Design review of an antibody Fv against a Myxococcota DUF2288 protein

Target, a DUF2288 domain-containing protein from Myxococcota (possibly one domain of it): MRETLLASMGPIEFSDIRAHLARGAVILVDPSLDLLEVGEAVARDDKARVGTWIEKGLIGKPTLEQIEAWSKIEGPAWTSLVVQPFVLIREGVTSNEPS

Starting Fv, heavy and light variable domains: VH: QVQLQESGAELVRPGASVKLSCKASGYTFNDLFMNWVKQRPGQGLEWIGNIQLFFNTINYNQKFKDKATLTVDKSSNTAYIQLSSPTSEDSAVYYCTRYDDDIAYWGQGTTLTVSA VL: DIQLTQSPALMSASPGEKVTMTCSASSSAYVIYWYQQKPRSSPKPWIYLTSKLASGVPARFSGSGSGTSYSLTISSMEAEDAATYYCQQALNGLWTFGGGTKLELK

In silico complex, binder last:
């Protein structure tokens, strides 16, 4: 499971986020959290951890203001992780300058 | 693939509350939103609202906020819409619909007739 | 919230004619969906993610657009294409439908 999730992790552009926003599949993850750790908890249906993060506002739906701001940014400015049917999104990329 | 089965046609008197159902086969409501859509005879599609259990979110179209109540029974994978104080304006076909991947699948529709 | 306006509300086309109908958004819609509906039937997914055809949709259909302007095109009208077409947007789980374009066979 962890290897499969990690293989899906990567930079993403707004043009690809749009499709996931349209189906209501985006989970915005606070930068303070480890994206893979959150992904594993979601995949295991760890209701206690996921519920705590939601209650603290550390994961949630992006706001309309955030989506509008995102729409003005070109290029891959976010990191995604796929946990079907959701796509976890964190602002920022792990590699900002390719090789 | 999600399959959606809606309850059968309903005939009710004005003011008698009514509850329509939509059963999802083999799938949980941990998934994306379940949506409800109204269509009056000869008219267009109106989004009523949706419900999603992952974030404990219920969203309503403002027009339907005081008319419709959306609920889910997780144990039976069934979504419900309850219509309060029905009038003839509520006579319509009611659809449940949700995404399966990128495509929204629709139930067959439940016809509600509110008698005069 | 975002509003969708479809034009024209009613149109006719003869077999073989090119058909174009539009869906205008009151503010940026990021993707648009299209549904075909025939009388006494539920809406059928037709075009998703603005330009992709749903399973079983004939190749004569196409969708395009961005921002506030979207369209559905039939390259050559066939009798079975007579139906009402609805556009729809969904942003973060919130839906809006256009008013529909009724396409009749001339």
């Amino acid at each position: 499971m962890r290897e499969t999730l990690l293989a899906s992790m990567g930079p993403i552009e707004f043009s690809d986020i749009r499709a996931h926003l349209a189906r209501g599949a985006v989970i915005l993850v606070d930068p303070s959290l480890d994206l893979l750790e959150v992904g594993e908890a979601v995949a295991r249906d760890d209701k206690a951890r996921v519920g705590t993060w939601i209650e603290k506002g550390l994961i949630g739906k992006p706001t309309l203001e955030q989506i509008e701001a995102w729409s003005k940014i070109e290029g891959p400015a976010w990191t995604s992780l796929v946990v079907q049917p959701f796509v976890l999104i964190r602002e920022g990329v792990t590699s900002n300058e390719p090789s | 693939q999600v399959q959606l089965q809606e309850s059968g046609a309903e005939l009710v008197r004005p003011g008698a509350s009514v509850k329509l159902s939509c059963k999802a086969s083999g799938y949980t409501f941990n998934d994306l939103f379940m949506n409800w859509v109204k269509q009056r005879p000869g008219q267009g599609l109106e989004w009523i609202g949706n419900i999603q259990l992952f974030f404990n979110t219920i969203n309503y179209n403002q027009k339907f906020k005081d008319k419709a109540t959306l609920t889910v029974d997780k144990s039976s994978n069934t979504a419900y819409i309850q219509l309060s104080s029905p009038t003839s304006e509520d006579s319509a076909v009611y659809y449940c619909t949700r995404y399966d991947d990128d495509i929204a699948y629709w139930g067959q529709g439940t016809t509600l007739t509110v008698s005069a | 919230d975002i509003q969708l306006t479809q034009s024209p509300a009613l149109m006719s086309a003869s077999p073989g004619e090119k058909v174009t109908m539009t869906c205008s958004a009151s503010s940026s819609a990021y993707v648009i969906y299209w549904y075909q509906q025939k009388p006494r039937s539920s809406p059928k997914p037709w075009i998703y993610l603005t330009s992709k055809l749903a399973s079983g949709v004939p190749a004569r259909f196409s969708g395009s657009g961005s921002g506030t302007s979207y369209s559905l095109t039939i390259s050559s009208m066939e009798a079975e294409d007579a139906a009402t077409y609805y556009c729809q947007q969904a942003l973060n789980g919130l839906w809006t439908f256009g008013g529909g374009t009724k396409l009749e066979l001339k």

Numbering runs sequentially along each chain. Binder residues are marked heavy or light, and all others belong to the target. All structures and binding outcomes here were computed, and none was measured.

The site had two sides. On one, heavy F54 and F55 in CDR-H2 lay against a hydrophobic patch formed by strand residues I27 and F86 and helical residues V42, V50 and I54, with heavy L32 nearby at A25, P85 and F86. On the other, the light chain covered the helical stretches from F14 to R23 and from L64 to S71. Between them ran the loop carrying K61, which both chains touched. Each step was made on the best design so far and compared with it.

Step 1. Heavy L32H, heavy F55E and light N92F together made the Fv far less likely to bind, by the model. The variant could not be placed reliably, so its contacts were unknown. Heavy L32 and F55 had covered largely nonpolar surface, and light N92 had hydrogen-bonded to L21, K61 and P62. Polar groups on hydrophobic surface or the loss of the asparagine amide could have been responsible. All three mutations were dropped.

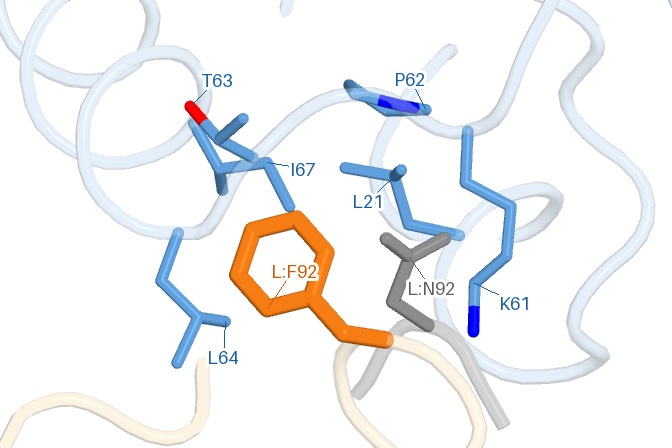
Light N92F laid onto the earlier pose near L21, K61, P62, L64 and I67, with the old side chain gray, the new one orange and target residues blue. Each close-up shows one of several predicted models, with close polar atoms joined by dashes; the text follows the consensus of the predictions, so the two can differ.

Step 2. Heavy F55I was computed to be strongly unfavorable, and again no dependable pose emerged. The phenylalanine had stretched across I27, I54, G60 and K61. Isoleucine is also hydrophobic, but it is shorter and branches next to the backbone, which suggested that this surface needed a particular shape as well as nonpolar character. Heavy F55 stayed.

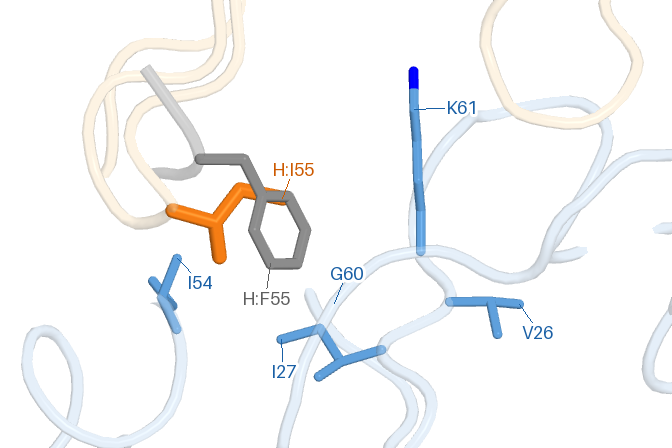
Heavy F55I beside target V26, I27, I54, G60 and K61.

Step 3. Heavy F54L was predicted to diminish binding. Leucine still met I27 and F86 but no longer reached V42 or V50, and heavy L32 lost touch with A25. The smaller side chain apparently filled only part of the space the ring had occupied, and it was not kept.

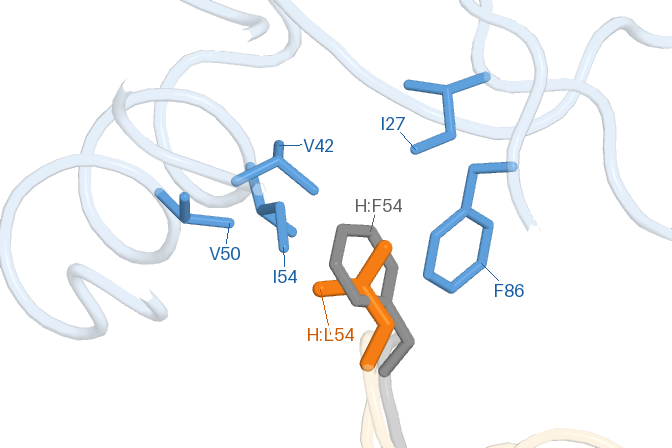
Heavy F54L among target I27, V42, V50, I54 and F86.

Step 4. With heavy F54S, the Fv was much less likely to bind, by the model. Serine held none of the ring's contacts. Heavy F55 left G60 and K61 and picked up F86, while heavy N59 gained a hydrogen bond to K61. The trend from phenylalanine through leucine to serine suggested that position 54 depended on hydrophobic bulk. The phenylalanine was retained.

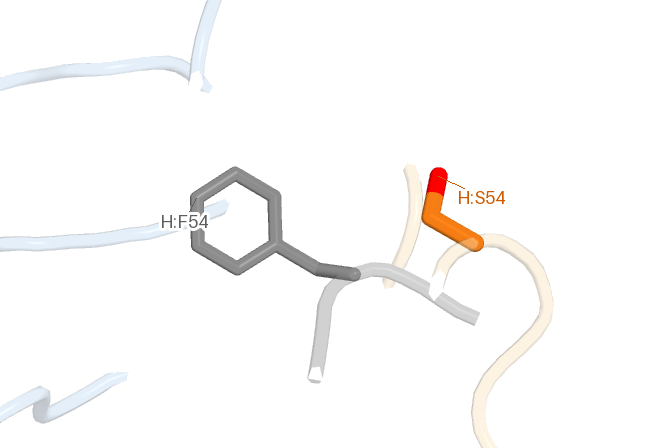
Heavy F54S, with the old binder laid onto the new pose and no target residue near enough to draw.

Step 5. Heavy L32F was predicted to diminish binding sharply. Leucine had rested against A25, P85 and F86, whereas the larger ring found no lasting contact. Across the interface, light A90 lost A22 and light N92 lost its backbone hydrogen bond to K61, although light V31 gained A22. The ring may have been too bulky for this spot and shifted the Fv. It was discarded.

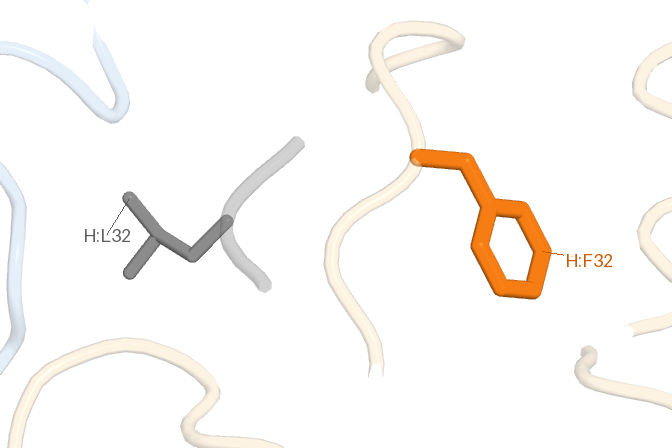
Heavy L32F, shown with the old binder on the new pose, where no target residue is close enough to appear.

Step 6. Light L49G was computed to be unfavorable. This CDR-L2 leucine had covered A19 on the helix, and glycine, having no side chain, could not. Light N92 also stopped resting against K61. Even a small hydrophobic contact seemed worth having here, and the leucine remained.

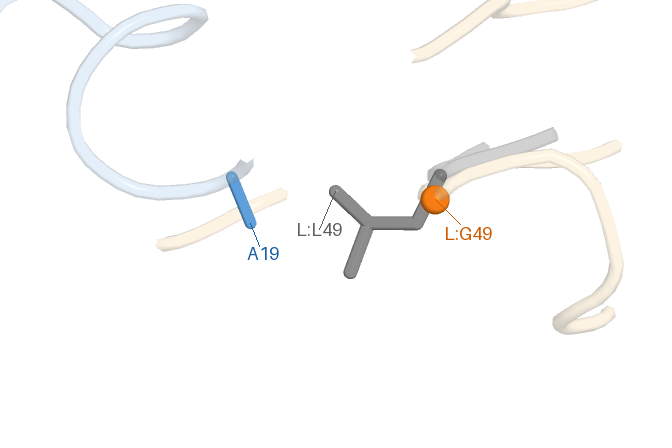
Light L49G next to target A19.

Step 7. The combination of heavy F33N, light V31T and light A90N left the Fv less likely to bind, by the model. Heavy position 33 lost its faint contact with G24 and K61, and light position 31 still brushed A22 but no longer R18. Light N90 stayed against A22 and hydrogen-bonded to its backbone. Heavy Q52 gained a hydrogen bond to K61, while light N92 lost one. The new bonds may not have repaid the cost of burying polar groups, but no single mutation could be blamed. None was carried forward.

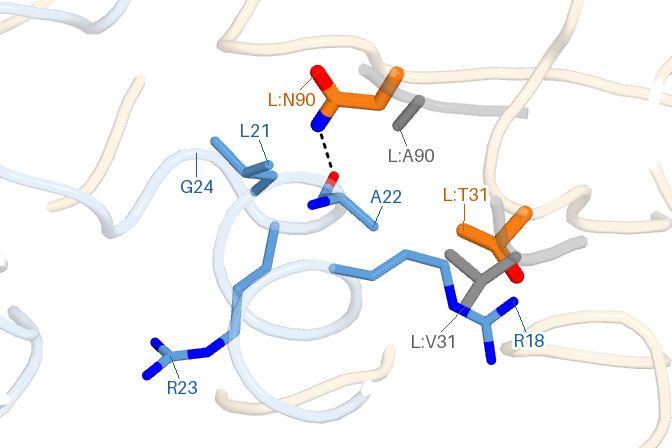
Light A90N and V31T along target R18, L21, A22, R23 and G24.

Step 8. Heavy F55R, light A90F and light N92Y were together computed to be highly unfavorable, and the model could not settle on a pose. Arginine brought positive charge to a position beside K61, and the two rings added bulk where small CDR-L3 residues had sat close to the target. Either repulsion or crowding was plausible. The best design so far was unchanged.

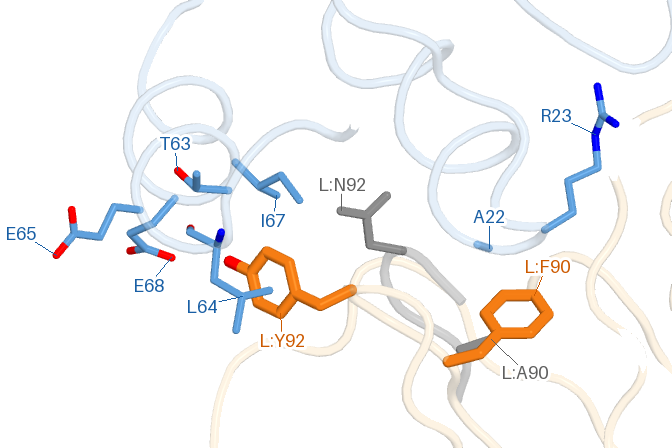
Light N92Y and A90F laid onto the earlier pose, near target A22, R23, L64, I67 and E68.

Step 9. Heavy F33L, light G93D and light W95L were predicted to boost binding. Light G93 had only grazed L21 and G24, but the aspartate formed a salt bridge with K61. Light N92 gained L64 while giving up its backbone hydrogen bonds to L21 and K61 and its fit against K61. Heavy L33 only brushed G24, and light position 95 had no stable target contact before or after. Pairing an acid with the lysine was the most visible explanation, though it was not tested alone. All three mutations entered the best design so far.

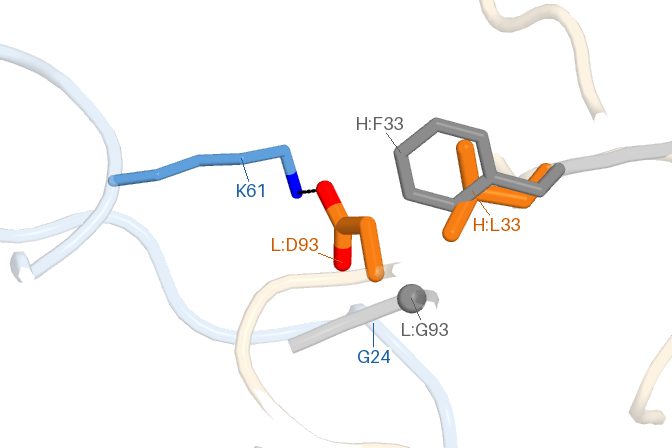
Light G93D and heavy F33L with target G24 and K61.

Step 10. Heavy F55V made binding far less likely, by the model. Valine kept K61 but lost I27, I54 and G60, and heavy L32 came away from A25. Light N92 picked up I67. Like isoleucine in step 2, a short side chain branched near the backbone seemed unable to span this surface, and it was rejected.

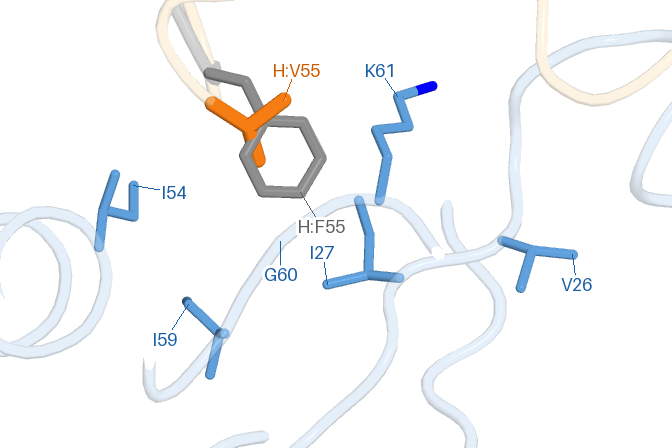
Heavy F55V facing target I27, I54, I59, G60 and K61.

Step 11. Light A90G was computed to be roughly neutral. Alanine had sat against A22, while glycine only skimmed L21 and A22. Light L91 gained R18, L21 and A22 in exchange for L64, and light Y30 lost I67. The neighboring leucine may have made up for the missing methyl group. With nothing gained, the alanine stayed.

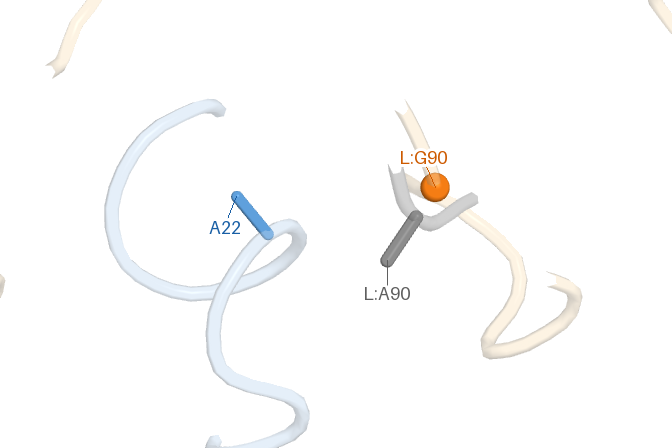
Light A90G beside target A22.

Step 12. Heavy Q52N made the Fv more likely to bind, by the model. Glutamine had lightly touched G24 and F86, and the shorter asparagine lightly touched K61 instead. Such faint contacts did not explain the gain. The mutation joined the best design so far.

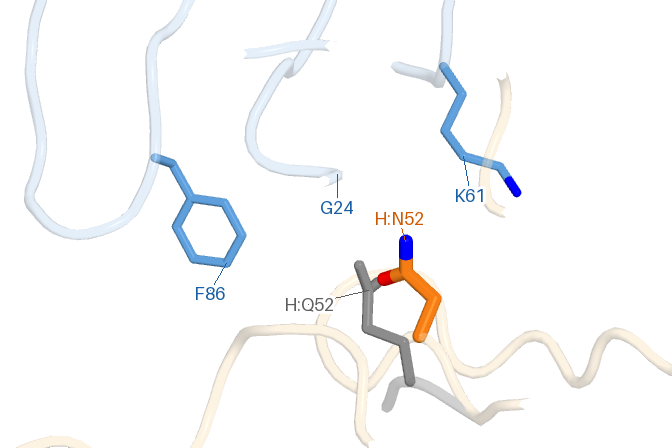
Heavy Q52N near target G24, K61 and F86.

Step 13. Heavy N52M, light Y30R and light N92Y were predicted to diminish binding greatly. Methionine merely brushed G24 and F86. Light Y30 had lain across F14, R18, I67 and S71, with a backbone hydrogen bond to R18, but arginine only grazed R18. Light Y92 exchanged L64 for a broad fit against L21, G24, V26, K61 and P62, with hydrogen bonds to the L21 and V26 backbone. Those additions did not rescue the combination, which was set aside.

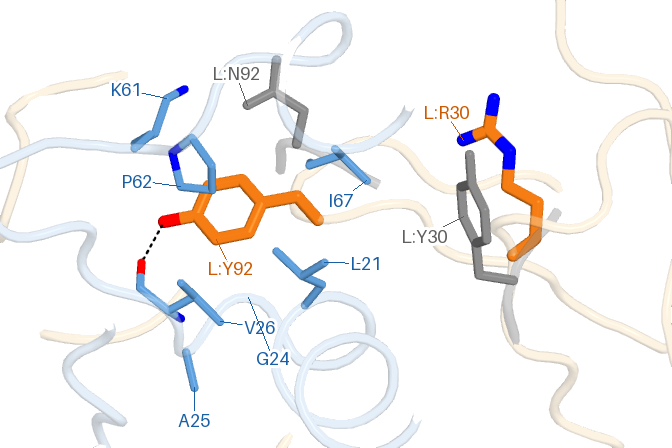
Light N92Y and Y30R with target L21, G24, V26, K61, P62 and I67.

Step 14. Light Y30R alone was computed to be strongly unfavorable. Arginine kept the contact and backbone hydrogen bond with R18 and formed a salt bridge with E68, but it gave up F14, I67 and S71. Heavy D31 gained P85, and heavy L32 lost F86. An exposed charge pair was apparently a poor substitute for a ring bridging two helices, and this mutation could account for much of the loss in step 13. The tyrosine was kept.

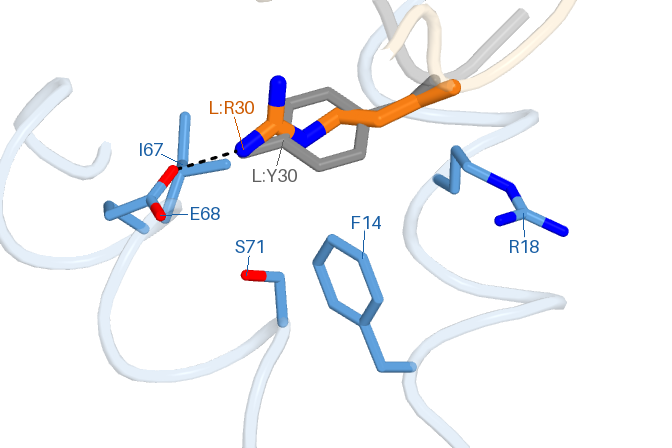
Light Y30R among target F14, R18, I67, E68 and S71.

Step 15. With heavy L32R, heavy F55L and light Y33W, binding was much less likely, by the model. Heavy R32 held P85 but not A25 or F86. Heavy L55 reached the same residues as the phenylalanine, and light W33 remained on A22, although light A90 lost A22 and light Y30 lost its hydrogen bond to R18. The long, charged arginine was a reasonable suspect given step 5, but the effects could not be separated. All three were dropped.

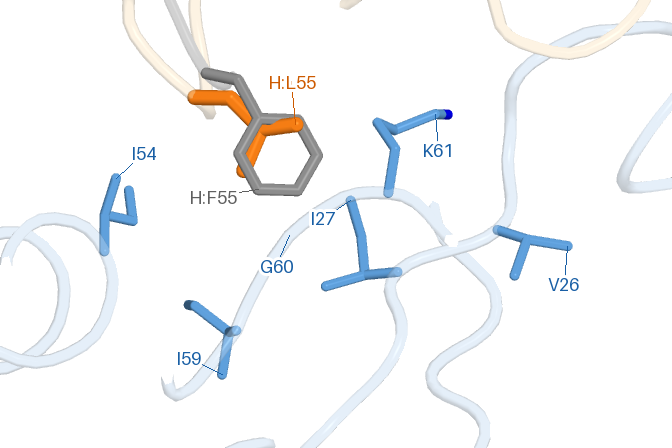
Heavy F55L against target I27, I54, I59, G60 and K61.

Step 16. Heavy L32P was predicted to boost binding. Proline kept only F86 among the leucine's partners, but its CDR-H1 neighbors became engaged: heavy F29 settled against Q84 and P85, and heavy D31 formed a salt bridge with R23. Light Y30 lost its hydrogen bond to R18, and light V31 lost A22. A compact residue that restricts the backbone may have held the loop in a shape that brought those neighbors to the target. The mutation was kept.

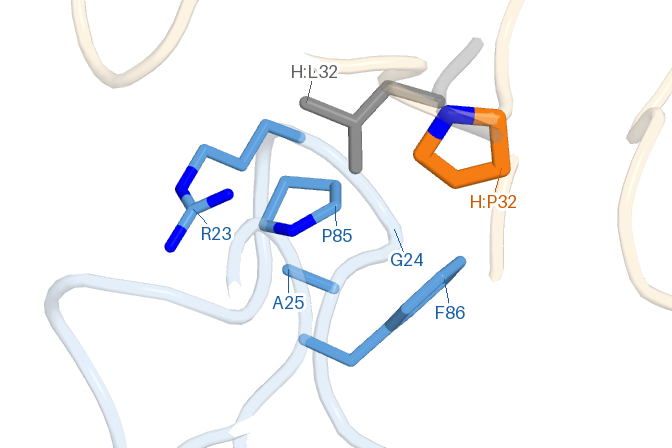
Heavy L32P near target R23, G24, A25, P85 and F86.

The best design overall came from step 16 and carried heavy L32P, F33L and Q52N with light G93D and W95L. By the model, it was far more likely to bind than the starting Fv, and its interface was predicted with confidence.

Final Fv: VH: QVQLQESGAELVRPGASVKLSCKASGYTFNDPLMNWVKQRPGQGLEWIGNINLFFNTINYNQKFKDKATLTVDKSSNTAYIQLSSPTSEDSAVYYCTRYDDDIAYWGQGTTLTVSA VL: DIQLTQSPALMSASPGEKVTMTCSASSSAYVIYWYQQKPRSSPKPWIYLTSKLASGVPARFSGSGSGTSYSLTISSMEAEDAATYYCQQALNDLLTFGGGTKLELK

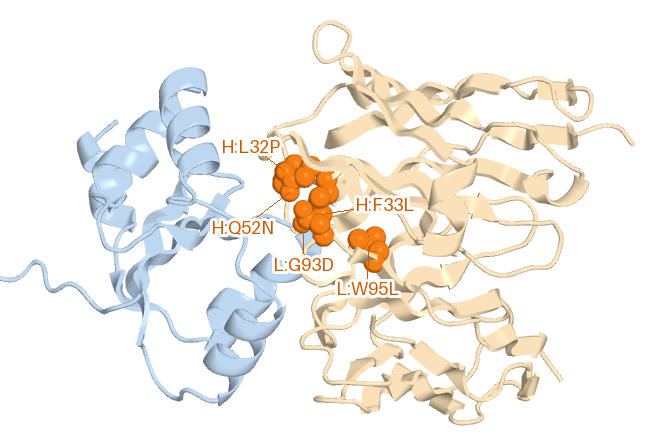
The final complex, with the target pale blue, the binder pale orange and side chains that differ from the start as orange spheres.

For this target, the predictions favored an interface carried by aromatic side chains. Phenylalanine at heavy 54 filled the patch of I27, V42, V50, I59 and F86, phenylalanine at heavy 55 spanned I27, I54, G60 and K61, and tyrosine at light 30 bridged F14, R18, I67 and S71. Leucine at light 49 added useful cover over A19. Around these, the model preferred proline at heavy 32 beside F86 and asparagine at heavy 52, and it accepted alanine or glycine at light 90. Acidic residues suited the target's basic ones, with light D93 at K61 and heavy D31 and D102 at R23 in the final model, although none of these pairs was tested in isolation.

The predictions argued against shrinking heavy 54, placing valine or isoleucine at heavy 55, putting a bulky side chain at heavy 32, stripping the side chain from light 49, and trading the light 30 ring for arginine. New hydrogen bonds and salt bridges did not improve predicted binding in the variants that gave up one of those aromatic rings.